# Replacements in a minibinder against a bacterial DUF3244 domain-containing protein

The target was a bacterial DUF3244 domain-containing protein.

Target sequence: MKKVKMYISFLLFLLFASSQVKAECSSKAKDIPVYKVKKHLGTRTTEPSVTASLEQNQLTVNVGCYMGIVKVYVYGANGSLMASSSGAIEGNGLCTLDLAAFENGSYNVTVELGDMIYWGMFDI

Starting binder sequence: NNNRRKKLIYPVTIAGDIYDLEIEVDEDSPDEKREIIEQLAQTMFVMVNRMKREGYSPEEIEAVKQQFEAMIKELQ

In silico complex, binder last:
Amino acid sequence: MKKVKMYISFLLFLLFASSQVKAECSSKAKDIPVYKVKKHLGTRTTEPSVTASLEQNQLTVNVGCYMGIVKVYVYGANGSLMASSSGAIEGNGLCTLDLAAFENGSYNVTVELGDMIYWGMFDI
Amino acid sequence: NNNRRKKLIYPVTIAGDIYDLEIEVDEDSPDEKREIIEQLAQTMFVMVNRMKREGYSPEEIEAVKQQFEAMIKELQ
Repeated sequence: MKKVKMYISFLLFLLFASSQVKAECSSKAKDIPVYKVKKHLGTRTTEPSVTASLEQNQLTVNVGCYMGIVKVYVYGANGSLMASSSGAIEGNGLCTLDLAAFENGSYNVTVELGDMIYWGMFDI
Repeated sequence: NNNRRKKLIYPVTIAGDIYDLEIEVDEDSPDEKREIIEQLAQTMFVMVNRMKREGYSPEEIEAVKQQFEAMIKELQ
């Protein structure tokens, strides 16, 4: 048992429900829930789709229904920028980041599509 | 039972820029609300630490914290 969960039980007790995962955890891609943060000035007729997943320490961001530049940032818990990537999306595309050298811990992924921002958190 | 999902829009001011944070949630799903609250709390923690590293004032940082804490409280 690599973590002492007793001193965290006050704050993480409410967050701990998902730790009752079955023992047969798959090594498949782990979805990272993201939610949209829209800067006020955006005008769009078709909403882009953004999903994120982590598999074998490779972060993949899928972008659909979007034409333009996507920027992906990964921040550590201390707020430092740990990795970034950008690319042009023509309808649908992927942006990947190799996180193999990352230490165990909590991270934030930020995805920028023009004036739209998506946030998610994940652990390694 | 009514499976009405609700889109909540929270304006968040960060360093003078205004953002609309859009949260879609089933208000009758405690599990979904807890997951969103967890995401907001972690995002706040990372944002505060990033602002400290970038040299923002304690007042600016506290304002961001208060906005996130208010969102979390409303979702509880």

All structures and binding outcomes here were predicted by computation, and none was measured.

## Glu22Asn and Arg50Tyr

In the mutant with Glu22Asn and Arg50Tyr, predicted binding was weaker than in the starting design, which remained the running best. The replacements removed a negative charge from the binder's second strand and a positive one from its first helix. Neither design could be placed reliably on the target, so no contact explained the difference.

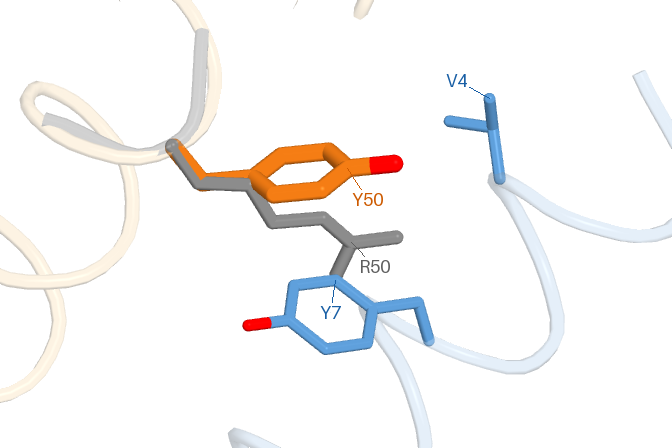
Arg50Tyr, with the old binder overlaid on the new pose, the old side chain in gray, the new one in orange and target Val4 and Tyr7 in blue. Dashes in these pictures mark polar contacts in a single prediction; only those that persist from model to model count as bonds in the text.

## Tyr19Phe

With Tyr19Phe, the binder was predicted to hold the target less tightly than the starting design. The replacement took the hydroxyl off an aromatic ring in the second strand. The binder's position remained uncertain, leaving the decline unexplained.

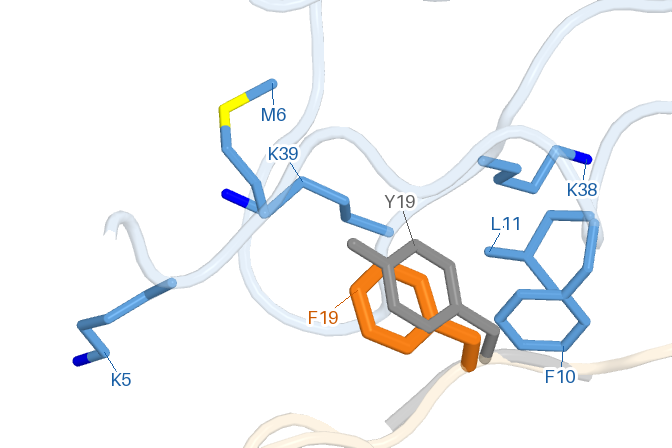
Tyr19Phe, with the old binder overlaid on the new pose, beside target Lys5, Met6, Phe10, Leu11, Lys38 and Lys39.

## Glu38Lys

The binder with Glu38Lys was expected to bind far more avidly than the starting design, and it became the running best. This charge reversal in the first helix gave the complex a well-defined arrangement, yet binder Lys38 made no consistent contact with the target. Its effect may have been indirect, perhaps through the binder's charge balance or helix stability.

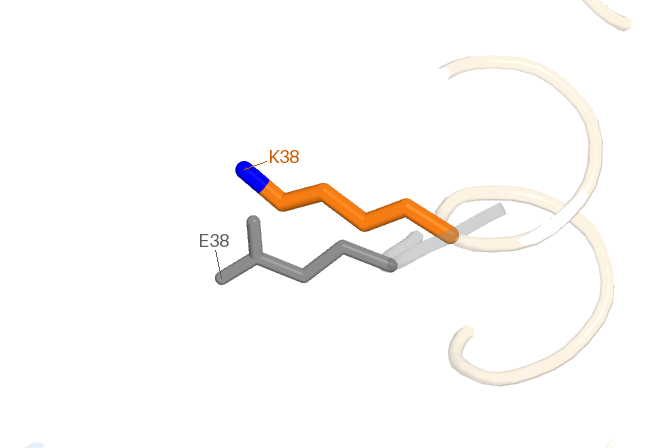
Glu38Lys, with no target residue near enough to be drawn.

## Tyr19Glu and Glu24Ile

For Tyr19Glu with Glu24Ile, predicted affinity was sharply down from the running best. In the binder's second strand, Tyr19 had rested against target Val37 and Lys39, while Glu24 had only grazed target Tyr35. The mutant no longer docked reliably. Loss of the aromatic packing was a plausible cause, but this pair did not separate the two replacements.

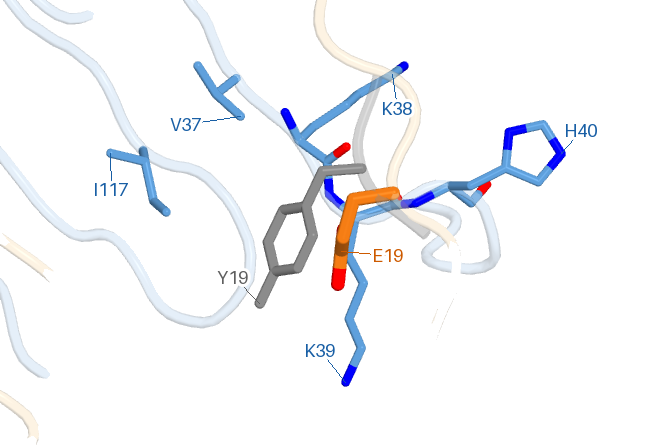
Tyr19Glu overlaid on the earlier pose, with target Val37, Lys38, Lys39, His40 and Ile117.

## Leu21Val and Arg50Tyr

Together, Leu21Val and Arg50Tyr strengthened the modelled interaction, and both entered the running best. In the binder's strand, Val21 lay against target Val37 as leucine had, and valine's branched side chain generally suits strands. In the helix, Arg50 had formed a salt bridge with target Glu112 and touched target Ile117, whereas Tyr50 packed against both without the charge pairing.

Binder Tyr19 also gained contact with target Lys38, and binder Met47 with target Val37. Neither replacement could be credited alone.

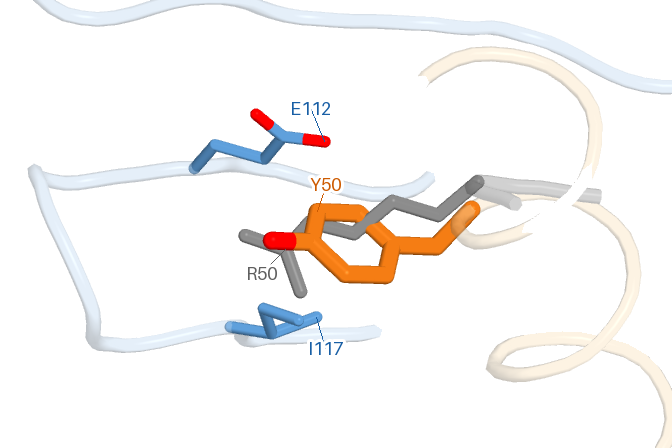
Arg50Tyr with target Glu112 and Ile117.

## Thr43Met

Relative to the running best, Thr43Met greatly lowered the computed affinity. Thr43, in the binder's first helix, had only brushed target Val37 and Trp119, and the longer methionine pressed against both.

Nearby contacts rearranged. Binder Lys38 reached target Met121 and binder Gln39 settled against target Trp119, but binder Val46 moved from Trp119 to target Thr110, and binder Phe45 lost target Asn108. The added bulk probably disturbed the seating of the helix.

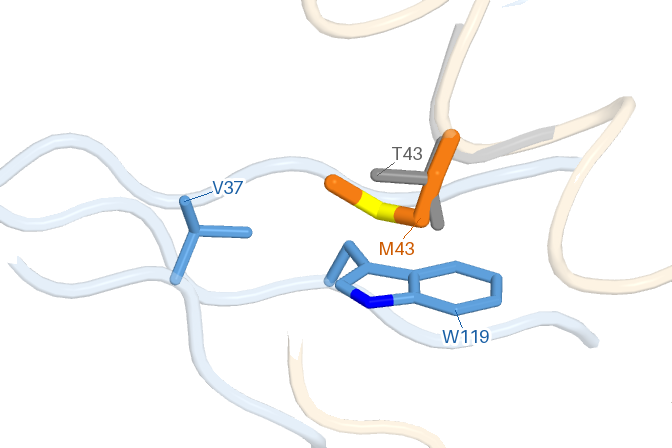
Thr43Met with target Val37 and Trp119.

## Gln39Thr

In the Gln39Thr mutant, predicted binding was weaker than in the running best. Binder Gln39 had made glancing contact with target Tyr35 and Trp119, and threonine sat more firmly against both rings. The contacts therefore did not explain the loss, although threonine's lower preference for helices may have contributed.

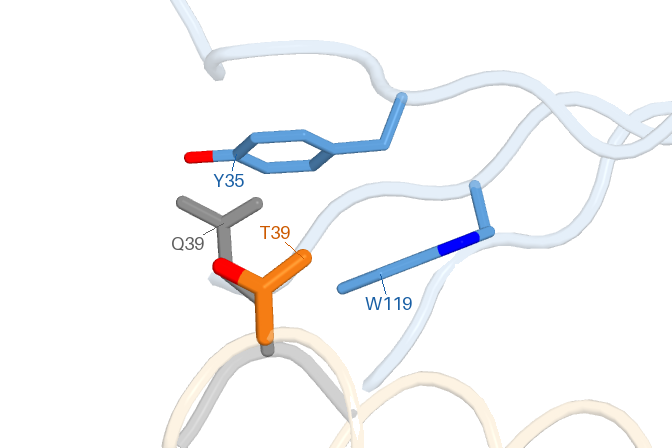
Gln39Thr with target Tyr35 and Trp119.

## Tyr19Glu

With Tyr19Glu alone, the binder was predicted to bind far less tightly than the running best. The tyrosine had lain across target Val37, Lys38 and Lys39, and with glutamate no dependable binding arrangement emerged. An acid might seem a natural partner for those lysines, but the position apparently needed a ring to cover the valine and the nonpolar parts of the lysines.

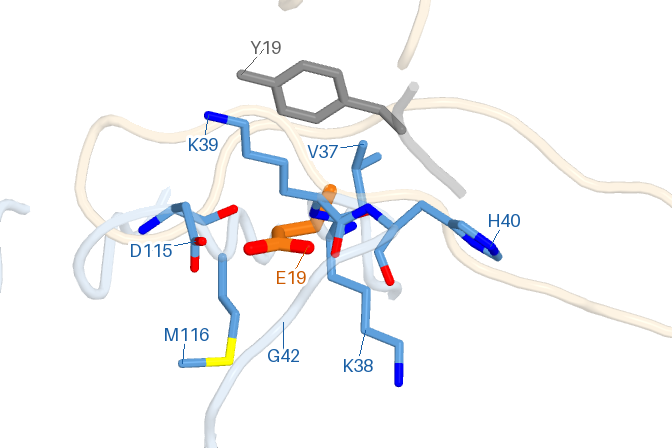
Tyr19Glu overlaid on the earlier pose, with target residues including Val37, Lys38, Lys39 and His40.

## Phe45Trp

The binder with Phe45Trp was expected to bind less avidly than the running best. Phe45, in the first helix, had nestled against target Tyr75, Ala77, Gly79 and Asn108. Tryptophan kept all of these except Ala77, and binder Thr43 gained a hydrogen bond to target Trp119. The larger ring may have been a poorer match for this junction of strands and loop.

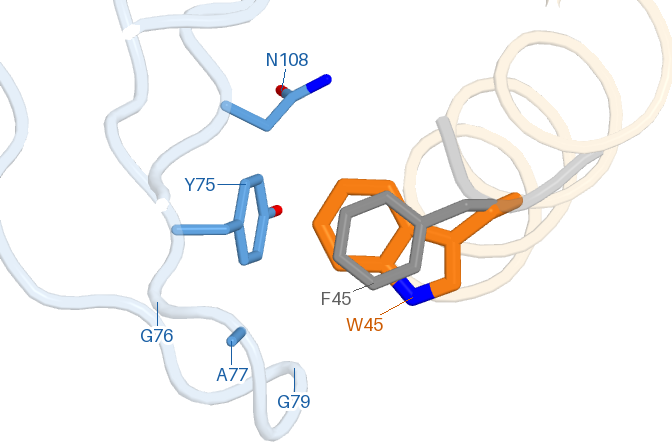
Phe45Trp with target Tyr75, Gly76, Ala77, Gly79 and Asn108.

## Glu22Asp and Val64Ala

For Glu22Asp with Val64Ala, predicted affinity was up, and both replacements joined the running best. Like the glutamate before it, binder Asp22 met target Lys36 through a backbone hydrogen bond, packing and a salt bridge. Position 64, in the binder's second helix, had no lasting contact with the target before or after. Binder Tyr19 lost its contact with target Lys38, and nothing in these contacts accounted for the gain.

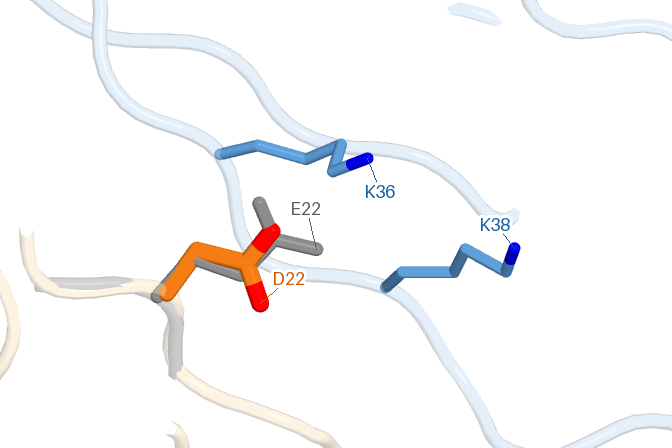
Glu22Asp with target Lys36 and Lys38.

## Asp20His and Glu24Val

The pairing of Asp20His and Glu24Val greatly weakened the modelled interaction compared with the running best. Binder Asp20 had hydrogen-bonded to target His40 and, backbone to backbone, to target Lys38, while binder Glu24 had skimmed target Tyr35. The mutant had no trustworthy placement. Removing acids from a strand that faced a lysine-rich stretch of the target may have been costly, though the share of each replacement was unknown.

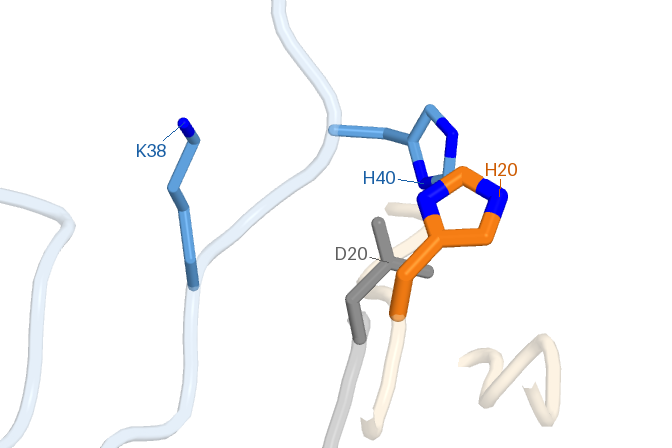
Asp20His overlaid on the earlier pose, with target Lys38 and His40.

## Gln42His and Val46Leu

Relative to the running best, Gln42His with Val46Leu lowered the computed affinity by a wide margin. In the binder's first helix, His42 kept glutamine's contacts with target Trp119 and Met121. Leu46 touched Trp119, as valine had, and extended to target Asn108 and Thr110.

The binder shifted, bringing its Tyr19 against target Lys38 and its Thr43 against target Trp119, while its Phe45 left target Tyr75. Crowding beneath the helix was a possible cause, but neither replacement was tested alone.

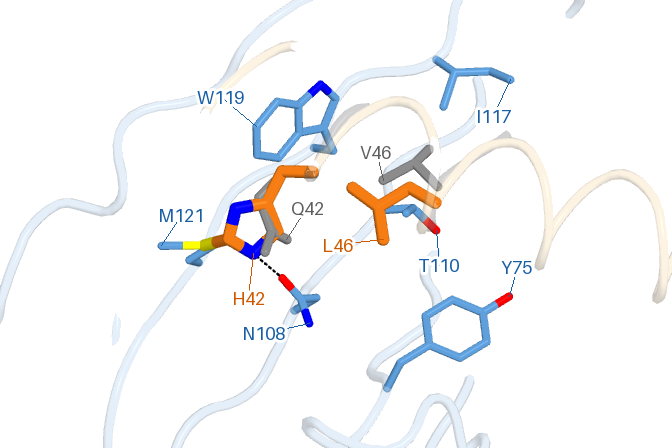
Gln42His and Val46Leu with target Tyr75, Asn108, Thr110, Ile117, Trp119 and Met121.

## Asp20Gln

In the Asp20Gln mutant, predicted binding was about as strong as in the running best, which kept Asp20. Glutamine preserved the backbone hydrogen bond with target Lys38 and the hydrogen bond to target His40, and it added packing against both. A negative charge thus seemed dispensable at this strand position.

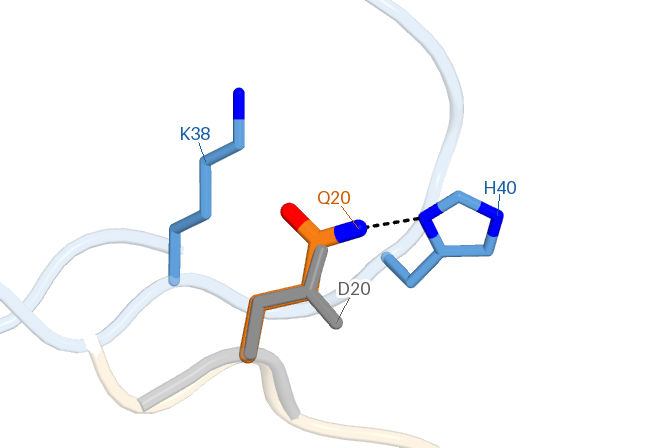
Asp20Gln with target Lys38 and His40.

## Arg53Met

With Arg53Met, the binder was predicted to bind less tightly than the running best. From the first helix, Arg53 had leaned on target Tyr73, hydrogen-bonded to target Tyr75 and formed a salt bridge with target Glu112. Methionine retained only the Tyr73 contact, while binder Tyr19 regained target Lys38. The loss suggested that arginine's charged tip mattered beyond the packing its chain supplied.

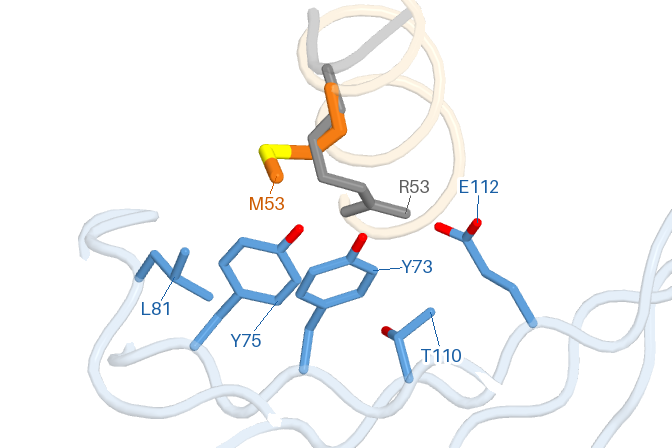
Arg53Met with target Tyr73, Tyr75, Leu81, Thr110 and Glu112.

## Asp20Glu and Met47Tyr

The binder with Asp20Glu and Met47Tyr was expected to bind far less avidly than the running best. Its Glu20 kept the hydrogen bonds to target Lys38 and His40 and added packing against the histidine. In the helix, Tyr47 touched target Val37 and Ile117 as methionine had, and binder Tyr19 picked up target Lys38. These contacts left the large drop unexplained, although a rigid ring may have fitted less well than flexible methionine.

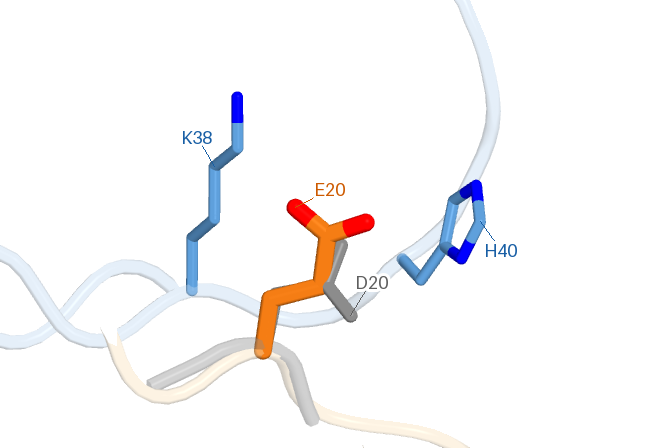
Asp20Glu with target Lys38 and His40.

## Asp22Glu and Tyr50Arg

For Asp22Glu with Tyr50Arg, predicted affinity was essentially flat, and the running best stayed unchanged. Both replacements restored starting residues. Binder Glu22 made the same contacts with target Lys36 as aspartate, and binder Arg50 kept the packing against target Glu112 and Ile117 while recovering the salt bridge to Glu112. By inference, the earlier gains may have owed more to Leu21Val and Val64Ala, which this mutant still carried.

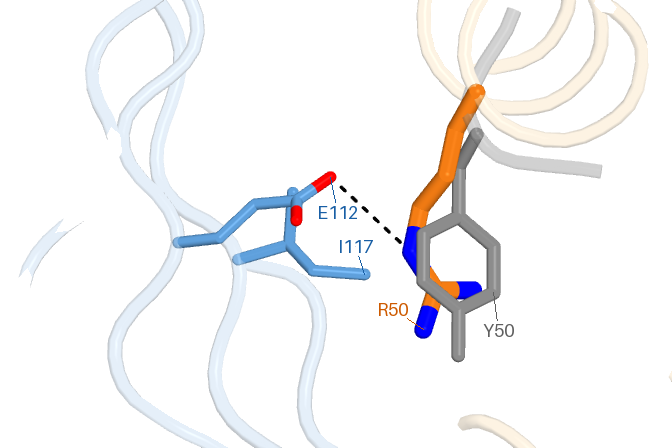
Tyr50Arg with target Glu112 and Ile117.

## Phe45Gln

Phe45Gln severely weakened the modelled interaction compared with the running best. The binder's phenyl ring had covered target Tyr75, Gly79 and Asn108, and with glutamine the complex lost its defined arrangement. A flexible polar side chain probably could not replace that flat nonpolar surface. Since tryptophan had also fared worse, both size and chemistry seemed to matter here.

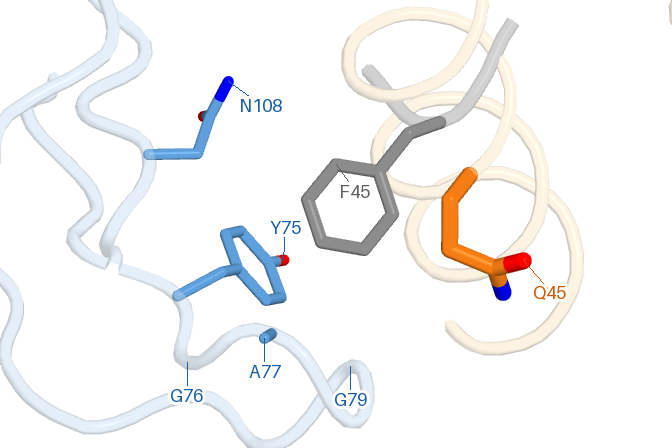
Phe45Gln overlaid on the earlier pose, with target Tyr75, Gly76, Ala77, Gly79 and Asn108.

## Ile18Leu and Asp22Pro

Relative to the running best, Ile18Leu with Asp22Pro steeply lowered the computed affinity. Binder Ile18 and Asp22 had made backbone hydrogen bonds with target His40 and Lys36, respectively. These disappeared along with the Lys36 salt bridge, leaving Leu18 just within reach of target Val37 and Pro22 against target Tyr35 and Val37.

The binder moved, so that its Asp20 paired with the backbone of target Val37, its Lys7 met target Tyr35 and its Tyr19 met target Lys38. Its Asp17 and Tyr19 both lost target Lys39. Proline lacks a backbone amide hydrogen and plausibly disrupted the strand pairing, though its effect was not isolated.

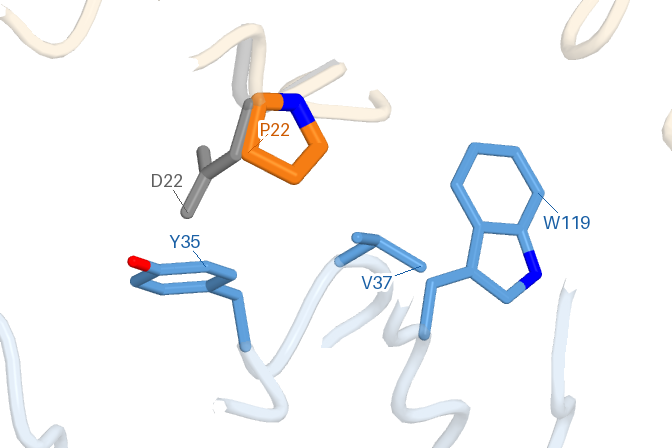
Asp22Pro with target Tyr35, Val37 and Trp119.

## Tyr19Phe in a later background

In this Tyr19Phe mutant, predicted binding was about as strong as in the running best, which kept tyrosine. Either ring lay against target Val37 and Lys39, suggesting that the hydroxyl added little to this interface. The same replacement had fared worse in the starting design, so its effect appeared to depend on the background.

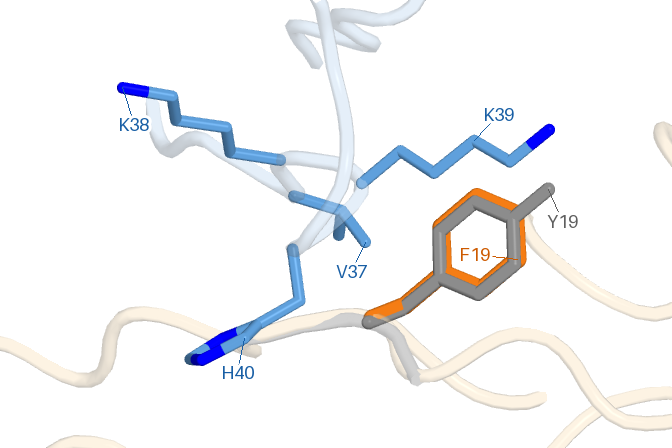
Tyr19Phe with target Val37, Lys38, Lys39 and His40.

## The final design and what the target wants

The overall best design carried Leu21Val, Glu22Asp, Glu38Lys, Arg50Tyr and Val64Ala. It had a confidently modelled interface and was predicted to bind far better than the starting design.

Final binder sequence: NNNRRKKLIYPVTIAGDIYDVDIEVDEDSPDEKREIIKQLAQTMFVMVNYMKREGYSPEEIEAAKQQFEAMIKELQ

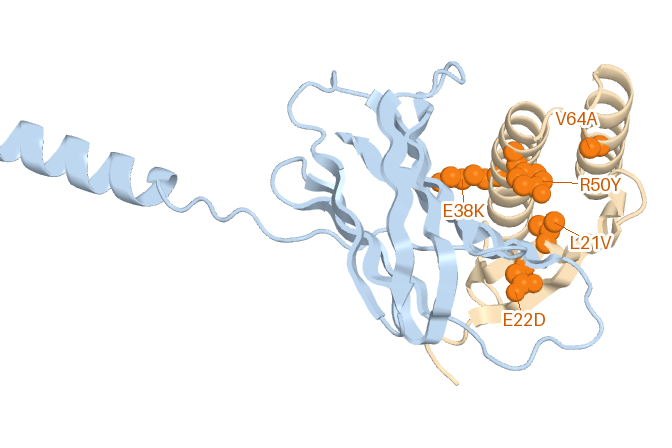
The whole final complex, with the target in pale blue, the binder in pale orange and side chains that differ from the start as orange spheres.

The predictions favored a binder strand running alongside target residues 36 to 40, with binder positions 18, 20 and 22 supplying backbone hydrogen bonds. This strand was best served by an aromatic ring at 19 and a compact nonpolar residue at 21, both over target Val37. Aspartate or glutamine at 20 suited target His40, either acid at 22 suited target Lys36, and binder Asp17 paired with target Lys39.

On the binder's first helix, the predictions favored phenylalanine at 45 against target Tyr75, Gly79 and Asn108, and arginine at 53 reaching target Tyr73, Tyr75 and Glu112. Binder Gln42 and Val46 covered target Trp119, Met47 lay against target Val37 and Ile117, and position 50 seemed to accept tyrosine or arginine. Lysine at binder position 38 was strongly preferred to glutamate despite having no steady target partner.

The predictions argued against glutamate at binder position 19, threonine at 39, methionine at 43 or 53, and glutamine or tryptophan at 45. Proline in the pairing strand and bulkier residues at 46 or 47 also looked risky, though they were tested only alongside other replacements. Added contacts often failed to improve predicted binding, and keeping the strand in register and the helix seated appeared to matter more.